The target is an ESAT-6-like protein from Eubacterium cellulosolvens, possibly a single domain of it. The site is a helical surface that mixes small and hydrophobic side chains with charged ones, and the binder is a nanobody. All structures and outcomes here come from computational prediction, and real binding may differ.

Target sequence: MGEFSVSAGRVRTEINELAALNSRFKKQVEELRQTEGSLNGMWEGESRAAFHNAFHADSLQMESFYGTVLTFVRTLDEIVNKYEAAERRNLDIATRRNY

Starting nanobody: QVQLAETGGGLVQPGGARTLSCAASESIRRFLEMGWYRQAPGKPRELVAEIVITGNTIYGDSLKGRFTISRDNAANTVNLQMNNLAPEDTALYYCNAKTVRGGRVYDYWGQGTQVTVSS

Here is the predicted structure of the unmutated complex.
């Protein structure tokens, strides 16, 4: 019962904060890719390919996490929108003038 | 099948303003994120601005508050307002849109529109 009586405005604030953190994360991943690209261009020896391949695999996992969080953010936004619509319907019923 | 079309590029004098528009062949509400990137000759492509489906916006570090991204659901466009343009803003500007399916991010790109800032 209590979880659906929480202010939708507070939940929207948290959704926006999560979206902002996720966007900053994506920006950091891109910076890491640029840095790795520079290192790969300067690196010599047998470990170069192994490091590059491991970083590439990790980079793909970071991108997947970013995408998962984006989907989660959209899902939360949809839930809050449905809650607000239900609140408006309940208020409208309670304030009908025909009684 | 998603097509993105950029318009609004051209020649601009330093200090000038310009609005870029990106029209999508599908509803822009189907994308979890849309944005603008730019690439100057001999440089890597860089983020200019992004807008998440929730309305949250992110800007590239070098823009210093001169650019504003917005979404127009009625026109089905994502727009980039650029103010106080300088020669370093000269670049090919690309629209980008992202979907997520099965945990993977899929990118769609437009062909780009050239913005040239010169006296």
């Amino acid at each position: 019962m209590g979880e659906f009586s929480v202010s939708a405005g507070r939940v929207r604030t948290e959704i926006n904060e999560l979206a902002a953190l996720n966007s900053r994360f994506k920006k950091q991943v891109e910076e890491l890719r640029q840095t790795e690209g520079s290192l790969n261009g300067m690196w010599e020896g047998e470990s170069r390919a192994a490091f590059h391949n491991a970083f590439h695999a990790d980079s793909l996992q970071m991108e997947s996490f970013y995408g998962t969080v984006l989907t989660f953010v959209r899902t939360l936004d949809e839930i809050v929108n449905k809650y607000e619509a239900a609140e408006r319907r309940n208020l409208d019923i309670a304030t009908r003038r025909n009684y | 099948q998603v097509q993105l079309a950029e318009t609004g590029g051209g020649l601009v004098q330093p200090g000038g303003a310009r609005t870029l528009s990106c029209a999508a062949s599908e509803s822009i509400r189907r994308f979890l994120e849309m944005g603008w990137y730019r690439q100057a000759p001999g440089k890597p492509r860089e983020l200019v601005a992004e807008i998440v489906i929730t309305g949250n916006t992110i800007y590239g570090d070098s823009l210093k508050g001169r650019f504003t991204i917005s979404r127009d659901n009625a026109a089905n466009t994502v727009n980039l307002q650029m103010n106080n343009l300088a020669p370093e803003d000269t670049a090919l500007y690309y629209c980008n849109a992202k979907t997520v399916r099965g945990g993977r991010v899929y990118d769609y790109w437009g062909q780009g529109t050239q913005v040239t800032v010169s006296s």

Residues are numbered sequentially along each chain, not by an antibody scheme. In the starting model, the binder's CDR1 lies against the target's Tyr66, Leu70 and Arg74. CDR2 reaches Ala19, Ala20, Ser23, Lys26, Arg74 and Asp77, while CDR3 covers the stretch from Glu63 to Leu70.

## Mutant 1: position 99

Q: Is p.Thr99Asn predicted to bind more strongly or more weakly than the starting design?

A: Neither; it is about on par. At this CDR3 position, neither threonine nor asparagine keeps a steady hold on the target, which probably explains the indifference. The starting design remains the best design so far.

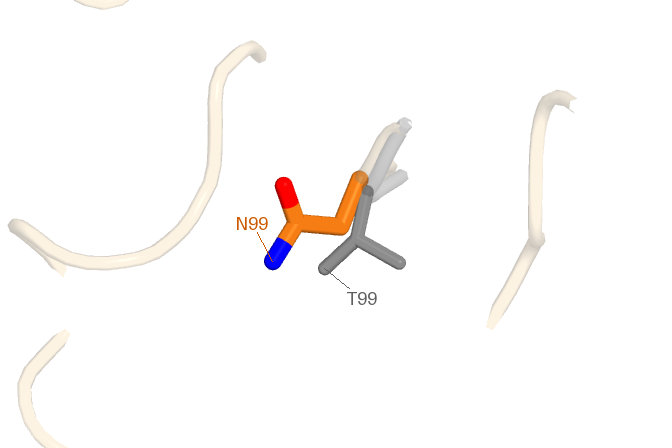
Close-up of p.Thr99Asn, with the old side chain gray and the new one orange; target residues, blue in these views, are too distant to be drawn here. Dashes in these pictures mark polar contacts in a single prediction; some don't hold up in repeat predictions, and the text doesn't count them.

## Mutant 2: position 32

Q: Is p.Leu32Met expected to increase affinity?

A: No, a decrease is expected. Methionine in CDR1 rests against the target's Leu70 and Arg74 just as leucine does, and the binder even adds contacts with Leu70 and Ile15 elsewhere. The contacts do not explain the loss, though a more flexible side chain may cost more to hold still. Leu32 stays.

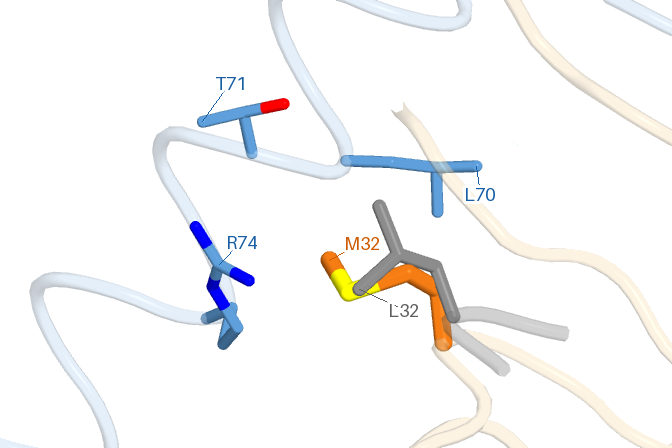
Close-up of p.Leu32Met with the target's Leu70, Thr71 and Arg74.

## Mutant 3: positions 33 and 98

Q: Going by the prediction, would I regret ordering p.Glu33Phe with p.Lys98Ile?

A: Probably; modelled binding gets much worse. Beforehand, Glu33 in CDR1 hydrogen-bonds to the target's Tyr66, and Lys98 in CDR3 only grazes Lys26 and Tyr66. The mutant cannot be placed reliably on the target. Two charged residues turn hydrophobic at once, so this result alone cannot assign blame. The pair is dropped.

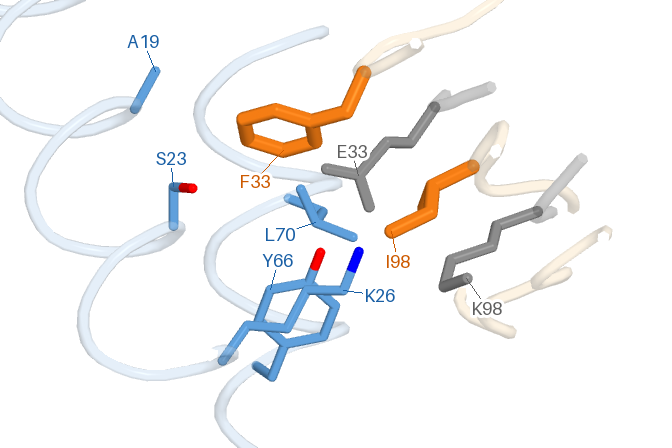
Close-up of p.Glu33Phe and p.Lys98Ile with target residues including Lys26, Tyr66 and Leu70.

## Mutant 4: positions 56 and 58

Q: Hypothetically, would p.Asn56Glu with p.Ile58Thr make predicted binding better or worse?

A: Neither. In CDR2, the longer Glu56 keeps asparagine's contacts with the target's Ala19 and Ala20 and also reaches Asn16. Thr58 meets Ser23 as isoleucine does, and the binder's Glu50 gains a hydrogen bond to that serine. The extra contacts bring no net benefit, and the pair is not kept.

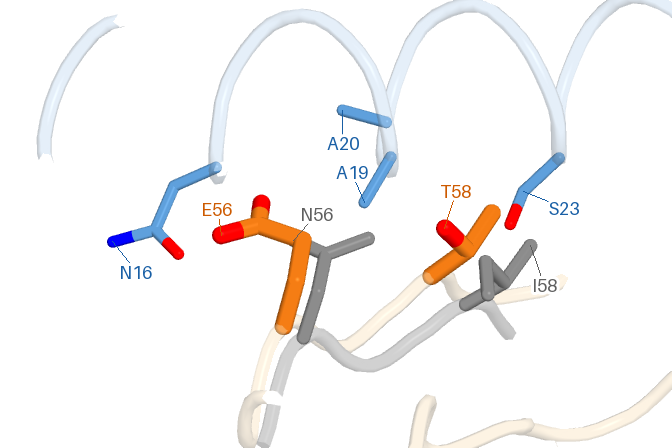
Close-up of p.Asn56Glu and p.Ile58Thr with the target's Asn16, Ala19, Ala20 and Ser23.

## Mutant 5: positions 32 and 103

Q: Before I order p.Leu32Pro with p.Gly103Pro, are they predicted to hurt binding?

A: No, the pair is essentially neutral. Pro32 retains the target's Leu70 but lets go of Arg74. In CDR3, Pro103 leans against Ser64, where glycine makes a backbone hydrogen bond. The binder's Val100 and Gly102 pick up the target's Thr71, while other contacts with Gly67 and Arg74 disappear. Gains and losses seem to cancel, and neither proline is adopted.

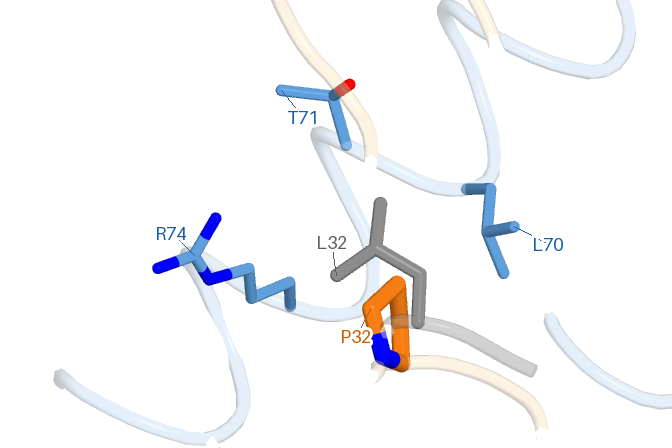
Close-up of p.Leu32Pro with the target's Leu70, Thr71 and Arg74.

## Mutant 6: positions 103 and 105

Q: Can you tell me whether p.Gly103Asp with p.Val105Ile damages the modelled interface?

A: Yes, binding likely suffers badly. The binder's Gly103 starts out bonded to the target's Ser64, with Val105 against Glu63 and Tyr66; the mutant has no dependable binding arrangement. An acid near Glu63 might be repelled, or isoleucine might crowd the helix, but the two effects cannot be separated. Both replacements are discarded.

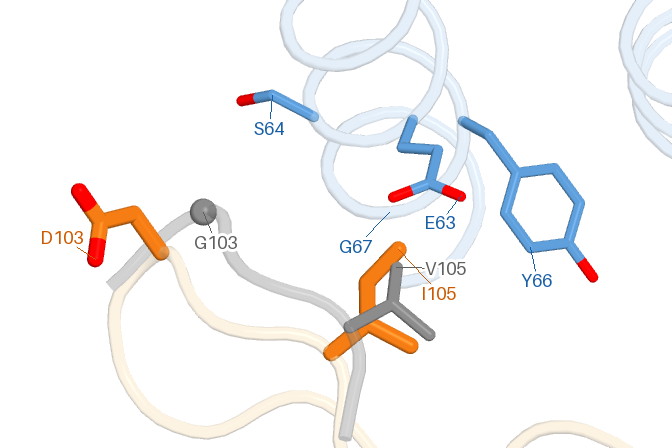
Close-up of p.Gly103Asp and p.Val105Ile with the target's Glu63, Ser64, Tyr66 and Gly67.

## Mutant 7: positions 56 and 100

Q: Is p.Asn56Met with p.Val100Ile a stronger or weaker predicted binder than the best design so far?

A: Neither; they are about level. Met56 adds the target's Asn16 to Ala19 and Ala20, and Ile100 in CDR3 covers Gly67 and Leu70 as valine does. Elsewhere, the binder's Glu50 and Val52 gain contacts, but Ile58 leaves Ser23 and Gly103 loses its bond to Ser64. The trade looks even, and nothing is carried forward.

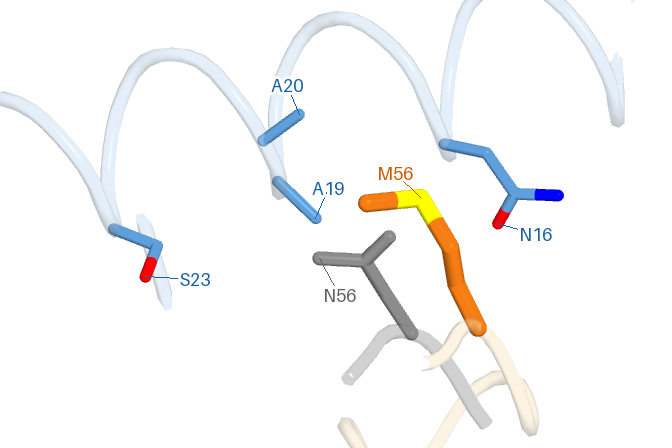
Close-up of p.Asn56Met with the target's Asn16, Ala19, Ala20 and Ser23.

## Mutant 8: position 33

Q: Is p.Glu33Gln expected to raise affinity?

A: No, it is expected to fall. Glutamate hydrogen-bonds to the target's Tyr66, whereas with glutamine the binder's placement becomes uncertain. Glutamine is similar in size and can still form hydrogen bonds, so the missing negative charge is the likely cause, with the target's Lys26 nearby. Glu33 stays.

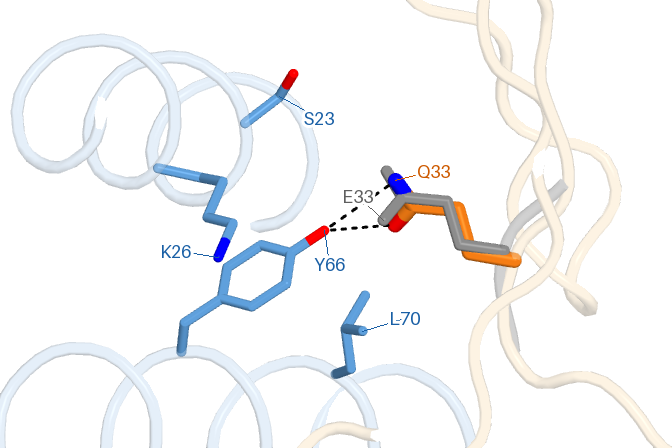
Close-up of p.Glu33Gln with the target's Ser23, Lys26, Tyr66 and Leu70.

## Mutant 9: position 32

Q: Is p.Leu32Ile an order I would regret, in terms of predicted binding?

A: Probably; it gets far worse. Leucine lies against the target's Leu70 and Arg74, but its isomer yields no trustworthy complex. Isoleucine branches closer to the backbone, which suggests that shape matters here beyond hydrophobicity. It is not kept.

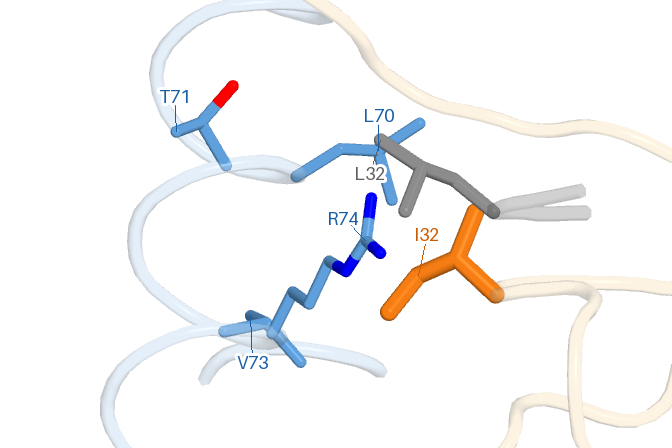
Close-up of p.Leu32Ile with the target's Leu70, Thr71, Val73 and Arg74.

## Mutant 10: position 100

Q: Would p.Val100Ile alone make the binder better or worse in the model?

A: Much worse. Valine sits on the target's Gly67 and Leu70, and with isoleucine no convincing arrangement emerges. Room above the glycine may be limited, but the same replacement is tolerated alongside Met56 in mutant 7, so simple crowding cannot be the whole story. Val100 stays.

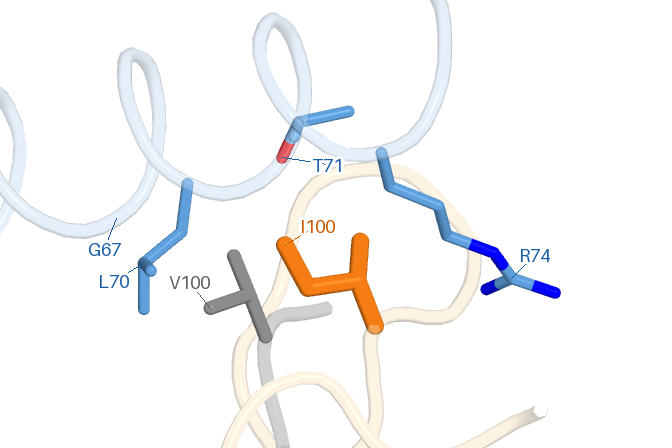
Close-up of p.Val100Ile with the target's Gly67, Leu70, Thr71 and Arg74.

## Mutant 11: position 32

Q: Before p.Leu32Lys goes on the order sheet, is it expected to hurt binding?

A: Yes, predicted binding suffers severely. Leucine's fit against the target's Leu70 and Arg74 gives way to an unresolved placement. A positive charge plausibly suits neither the hydrophobic Leu70 nor the positive Arg74. The starting design is still the best design so far.

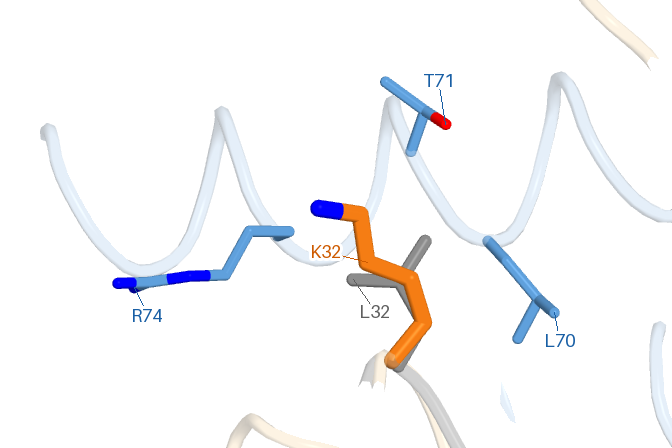
Close-up of p.Leu32Lys with the target's Leu70, Thr71 and Arg74.

## Mutant 12: position 98

Q: Does p.Lys98Ile on its own damage the modelled interface?

A: No, it likely benefits binding. Lysine only brushes the target's Lys26 and Tyr66, while isoleucine settles against the tyrosine. The binder's Glu33 gains a salt bridge to Lys26, and Glu50 a hydrogen bond to Ser23. Removing a positive charge beside Lys26 probably helps, as does giving the aromatic ring a hydrophobic partner. This also points to Phe33 as the trouble in mutant 3. The Ile98 mutant becomes the best design so far.

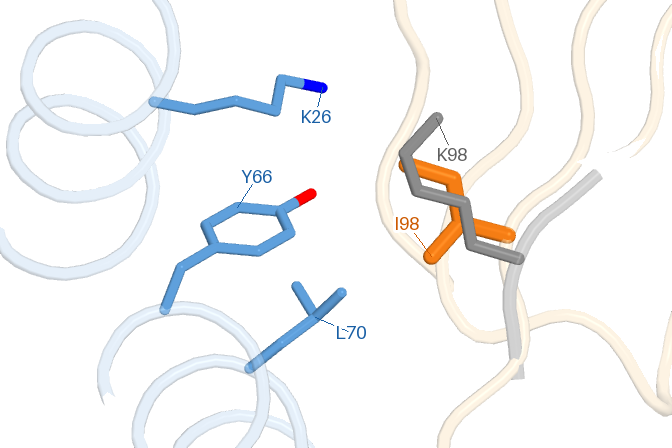
Close-up of p.Lys98Ile with the target's Lys26, Tyr66 and Leu70.

## Mutant 13: positions 33 and 99

Q: Is p.Glu33Asp with p.Thr99Asn predicted to be stronger or weaker than the best design so far?

A: Stronger. The shorter Asp33 gives up glutamate's bonds to the target's Lys26 and Tyr66 and only skims Leu70, while position 99 still has no lasting contact. The binder's Glu50 shifts its salt bridge from Lys26 to Lys27, framework Leu47 also meets Lys27, and Ile58 leaves Ser23.

These contacts do not clearly explain the gain. Asp33, which preserves the negative charge, is the likelier contributor, since Asn99 alone is neutral, albeit on the starting design. Both are carried forward.

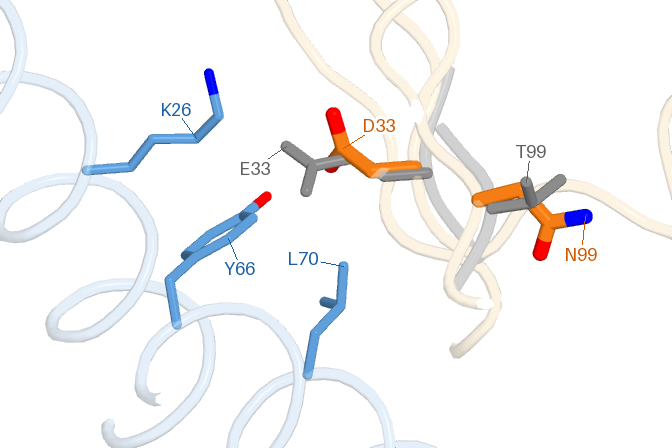
Close-up of p.Glu33Asp and p.Thr99Asn with the target's Lys26, Tyr66 and Leu70.

## Mutant 14: positions 33 and 103

Q: Are p.Asp33Gly and p.Gly103Ile together expected to increase affinity?

A: No, a large decrease is expected. The binder's Asp33 and Gly103 make only glancing contact with the target's Leu70 and Ser64, respectively, yet replacing them leaves no credible complex. The lost acid, the added bulk in CDR3, or both could be responsible. The pair is dropped.

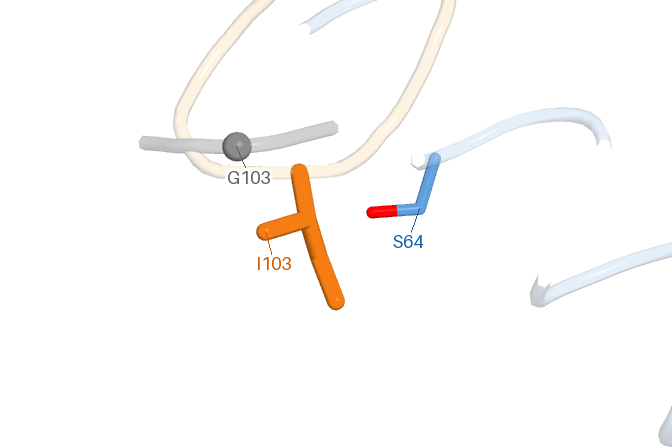
Close-up of p.Gly103Ile, laid onto the earlier design's pose, with the target's Ser64.

## Mutant 15: positions 58 and 100

Q: On predicted binding, would I regret ordering p.Ile58Arg with p.Val100Met?

A: Probably; it becomes much worse. The binder's Ile58 now rests on the target's Ala20 and Val100 on Gly67, and the mutant finds no reliable position. Both replacements put long side chains against very small residues, which may obstruct a close approach, although neither can be singled out. Neither is kept.

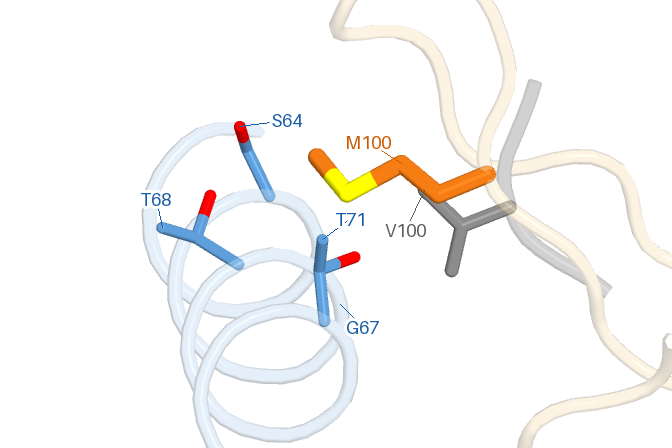
Close-up of p.Val100Met with the target's Ser64, Gly67, Thr68 and Thr71.

## Mutant 16: position 56

Q: Hypothetically, would p.Asn56Leu make modelled binding better or worse?

A: Better. In the best design so far, asparagine rests only against the target's Asn16; leucine covers Ala19 and Ala20 too. The binder's Thr54 gains a hydrogen bond to Asn16, while Ile58 eases off Ala20. Leucine's compact hydrophobic shape probably suits the alanines. Reach alone seems insufficient, since glutamate and methionine touch the same residues in earlier, neutral pairs. Leu56 is carried forward.

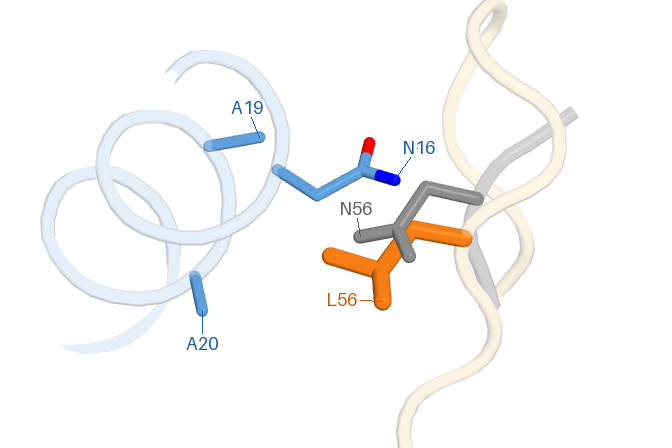
Close-up of p.Asn56Leu with the target's Asn16, Ala19 and Ala20.

## Mutant 17: position 50

Q: Before I order p.Glu50Thr, does the prediction say it hurts binding?

A: Yes, and greatly. Glutamate in CDR2 hydrogen-bonds to the target's Ser23 and forms a salt bridge with Lys27. Short, uncharged threonine holds neither. The binder's Leu47, Leu56 and Ile98 also lose contacts along that helix, and new CDR1 contacts with Tyr66, Leu70 and Thr71 do not compensate. Glu50 appears to be an anchor, and it stays.

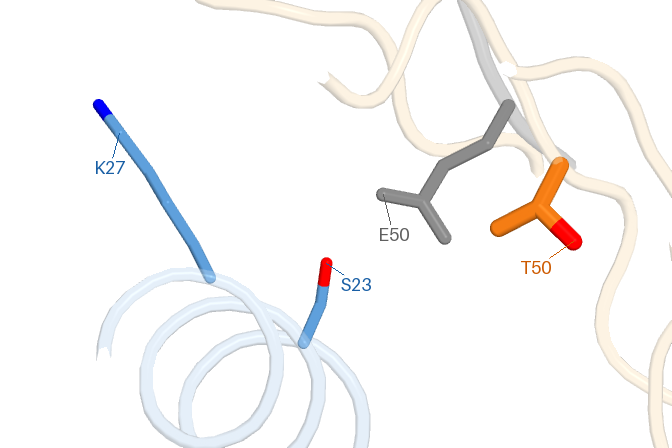
Close-up of p.Glu50Thr with the target's Ser23 and Lys27.

## Mutant 18: positions 56 and 58

Q: Can you tell me whether p.Leu56Ile with p.Ile58Asn damages the predicted interface?

A: Yes, binding likely suffers. Ile56 keeps the target's Asn16 but loses both alanines. Asn58 hydrogen-bonds to Ser23, which isoleucine hardly reaches. Elsewhere, the binder's Leu47 parts from Lys27, Thr54 from Asn16, and Asp107 from its salt bridge with Lys26. The new bond seems not to repay these losses, though the blame cannot be divided. The pair is dropped.

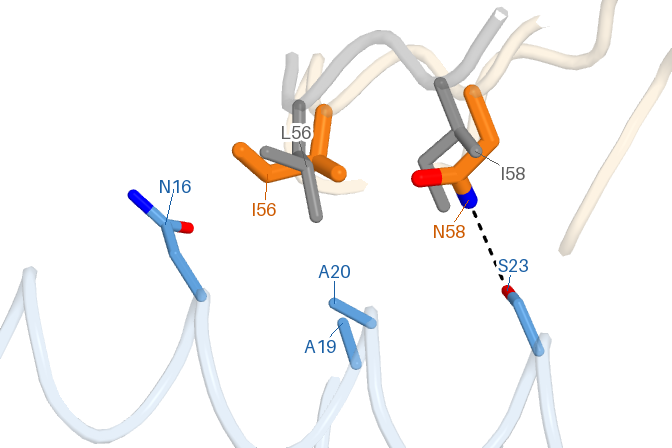
Close-up of p.Leu56Ile and p.Ile58Asn with the target's Asn16, Ala19, Ala20 and Ser23.

## The resulting design

The best design overall is mutant 16, carrying p.Glu33Asp, p.Asn56Leu, p.Lys98Ile and p.Thr99Asn. It is predicted to bind far better than the starting design, with moderate confidence in the modelled interface.

Final nanobody: QVQLAETGGGLVQPGGARTLSCAASESIRRFLDMGWYRQAPGKPRELVAEIVITGLTIYGDSLKGRFTISRDNAANTVNLQMNNLAPEDTALYYCNAINVRGGRVYDYWGQGTQVTVSS

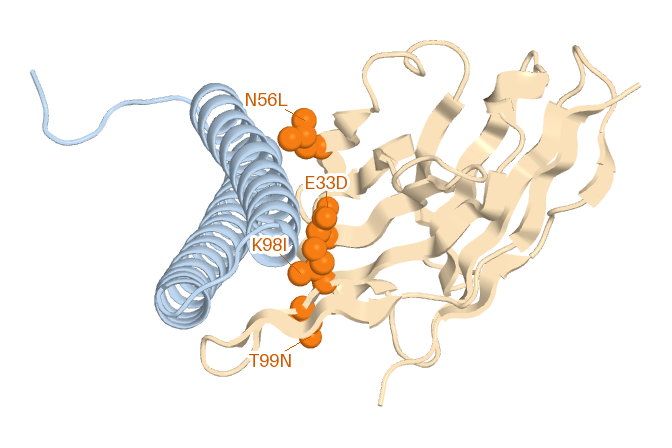
The whole final complex, with the target pale blue, the binder pale orange and the side chains that differ from the start as orange spheres.

## What this target wants

The predictions favor well-fitted hydrophobic side chains: the binder's Leu32 on the target's Leu70 and Arg74, Leu56 on Asn16, Ala19 and Ala20, and Ile98 on Lys26 and Tyr66. In CDR3, Val100 covers the target's Gly67, and Val105 meets Glu63 and Tyr66. The binder's Ile53, Thr54 and Leu47 add support at Arg74, at Asn16 and Asp77, and at Lys27, respectively.

They also favor acids facing the target's lysines, with the binder's Glu50 reaching Lys27 and Ser23, and Asp107 pairing with Lys26. Binder position 33 appears to need an acid too, even with little direct contact.

The changes to avoid, by these predictions, are removing the acid at binder position 33 or 50, putting lysine at 32 or 98, and swapping Leu32 for isoleucine or methionine. Enlarging Val100 is risky, as, on paired evidence only, is aspartate or isoleucine at 103. Even a conservative replacement can upset the modelled fit, and extra contacts do not by themselves mean better predicted binding.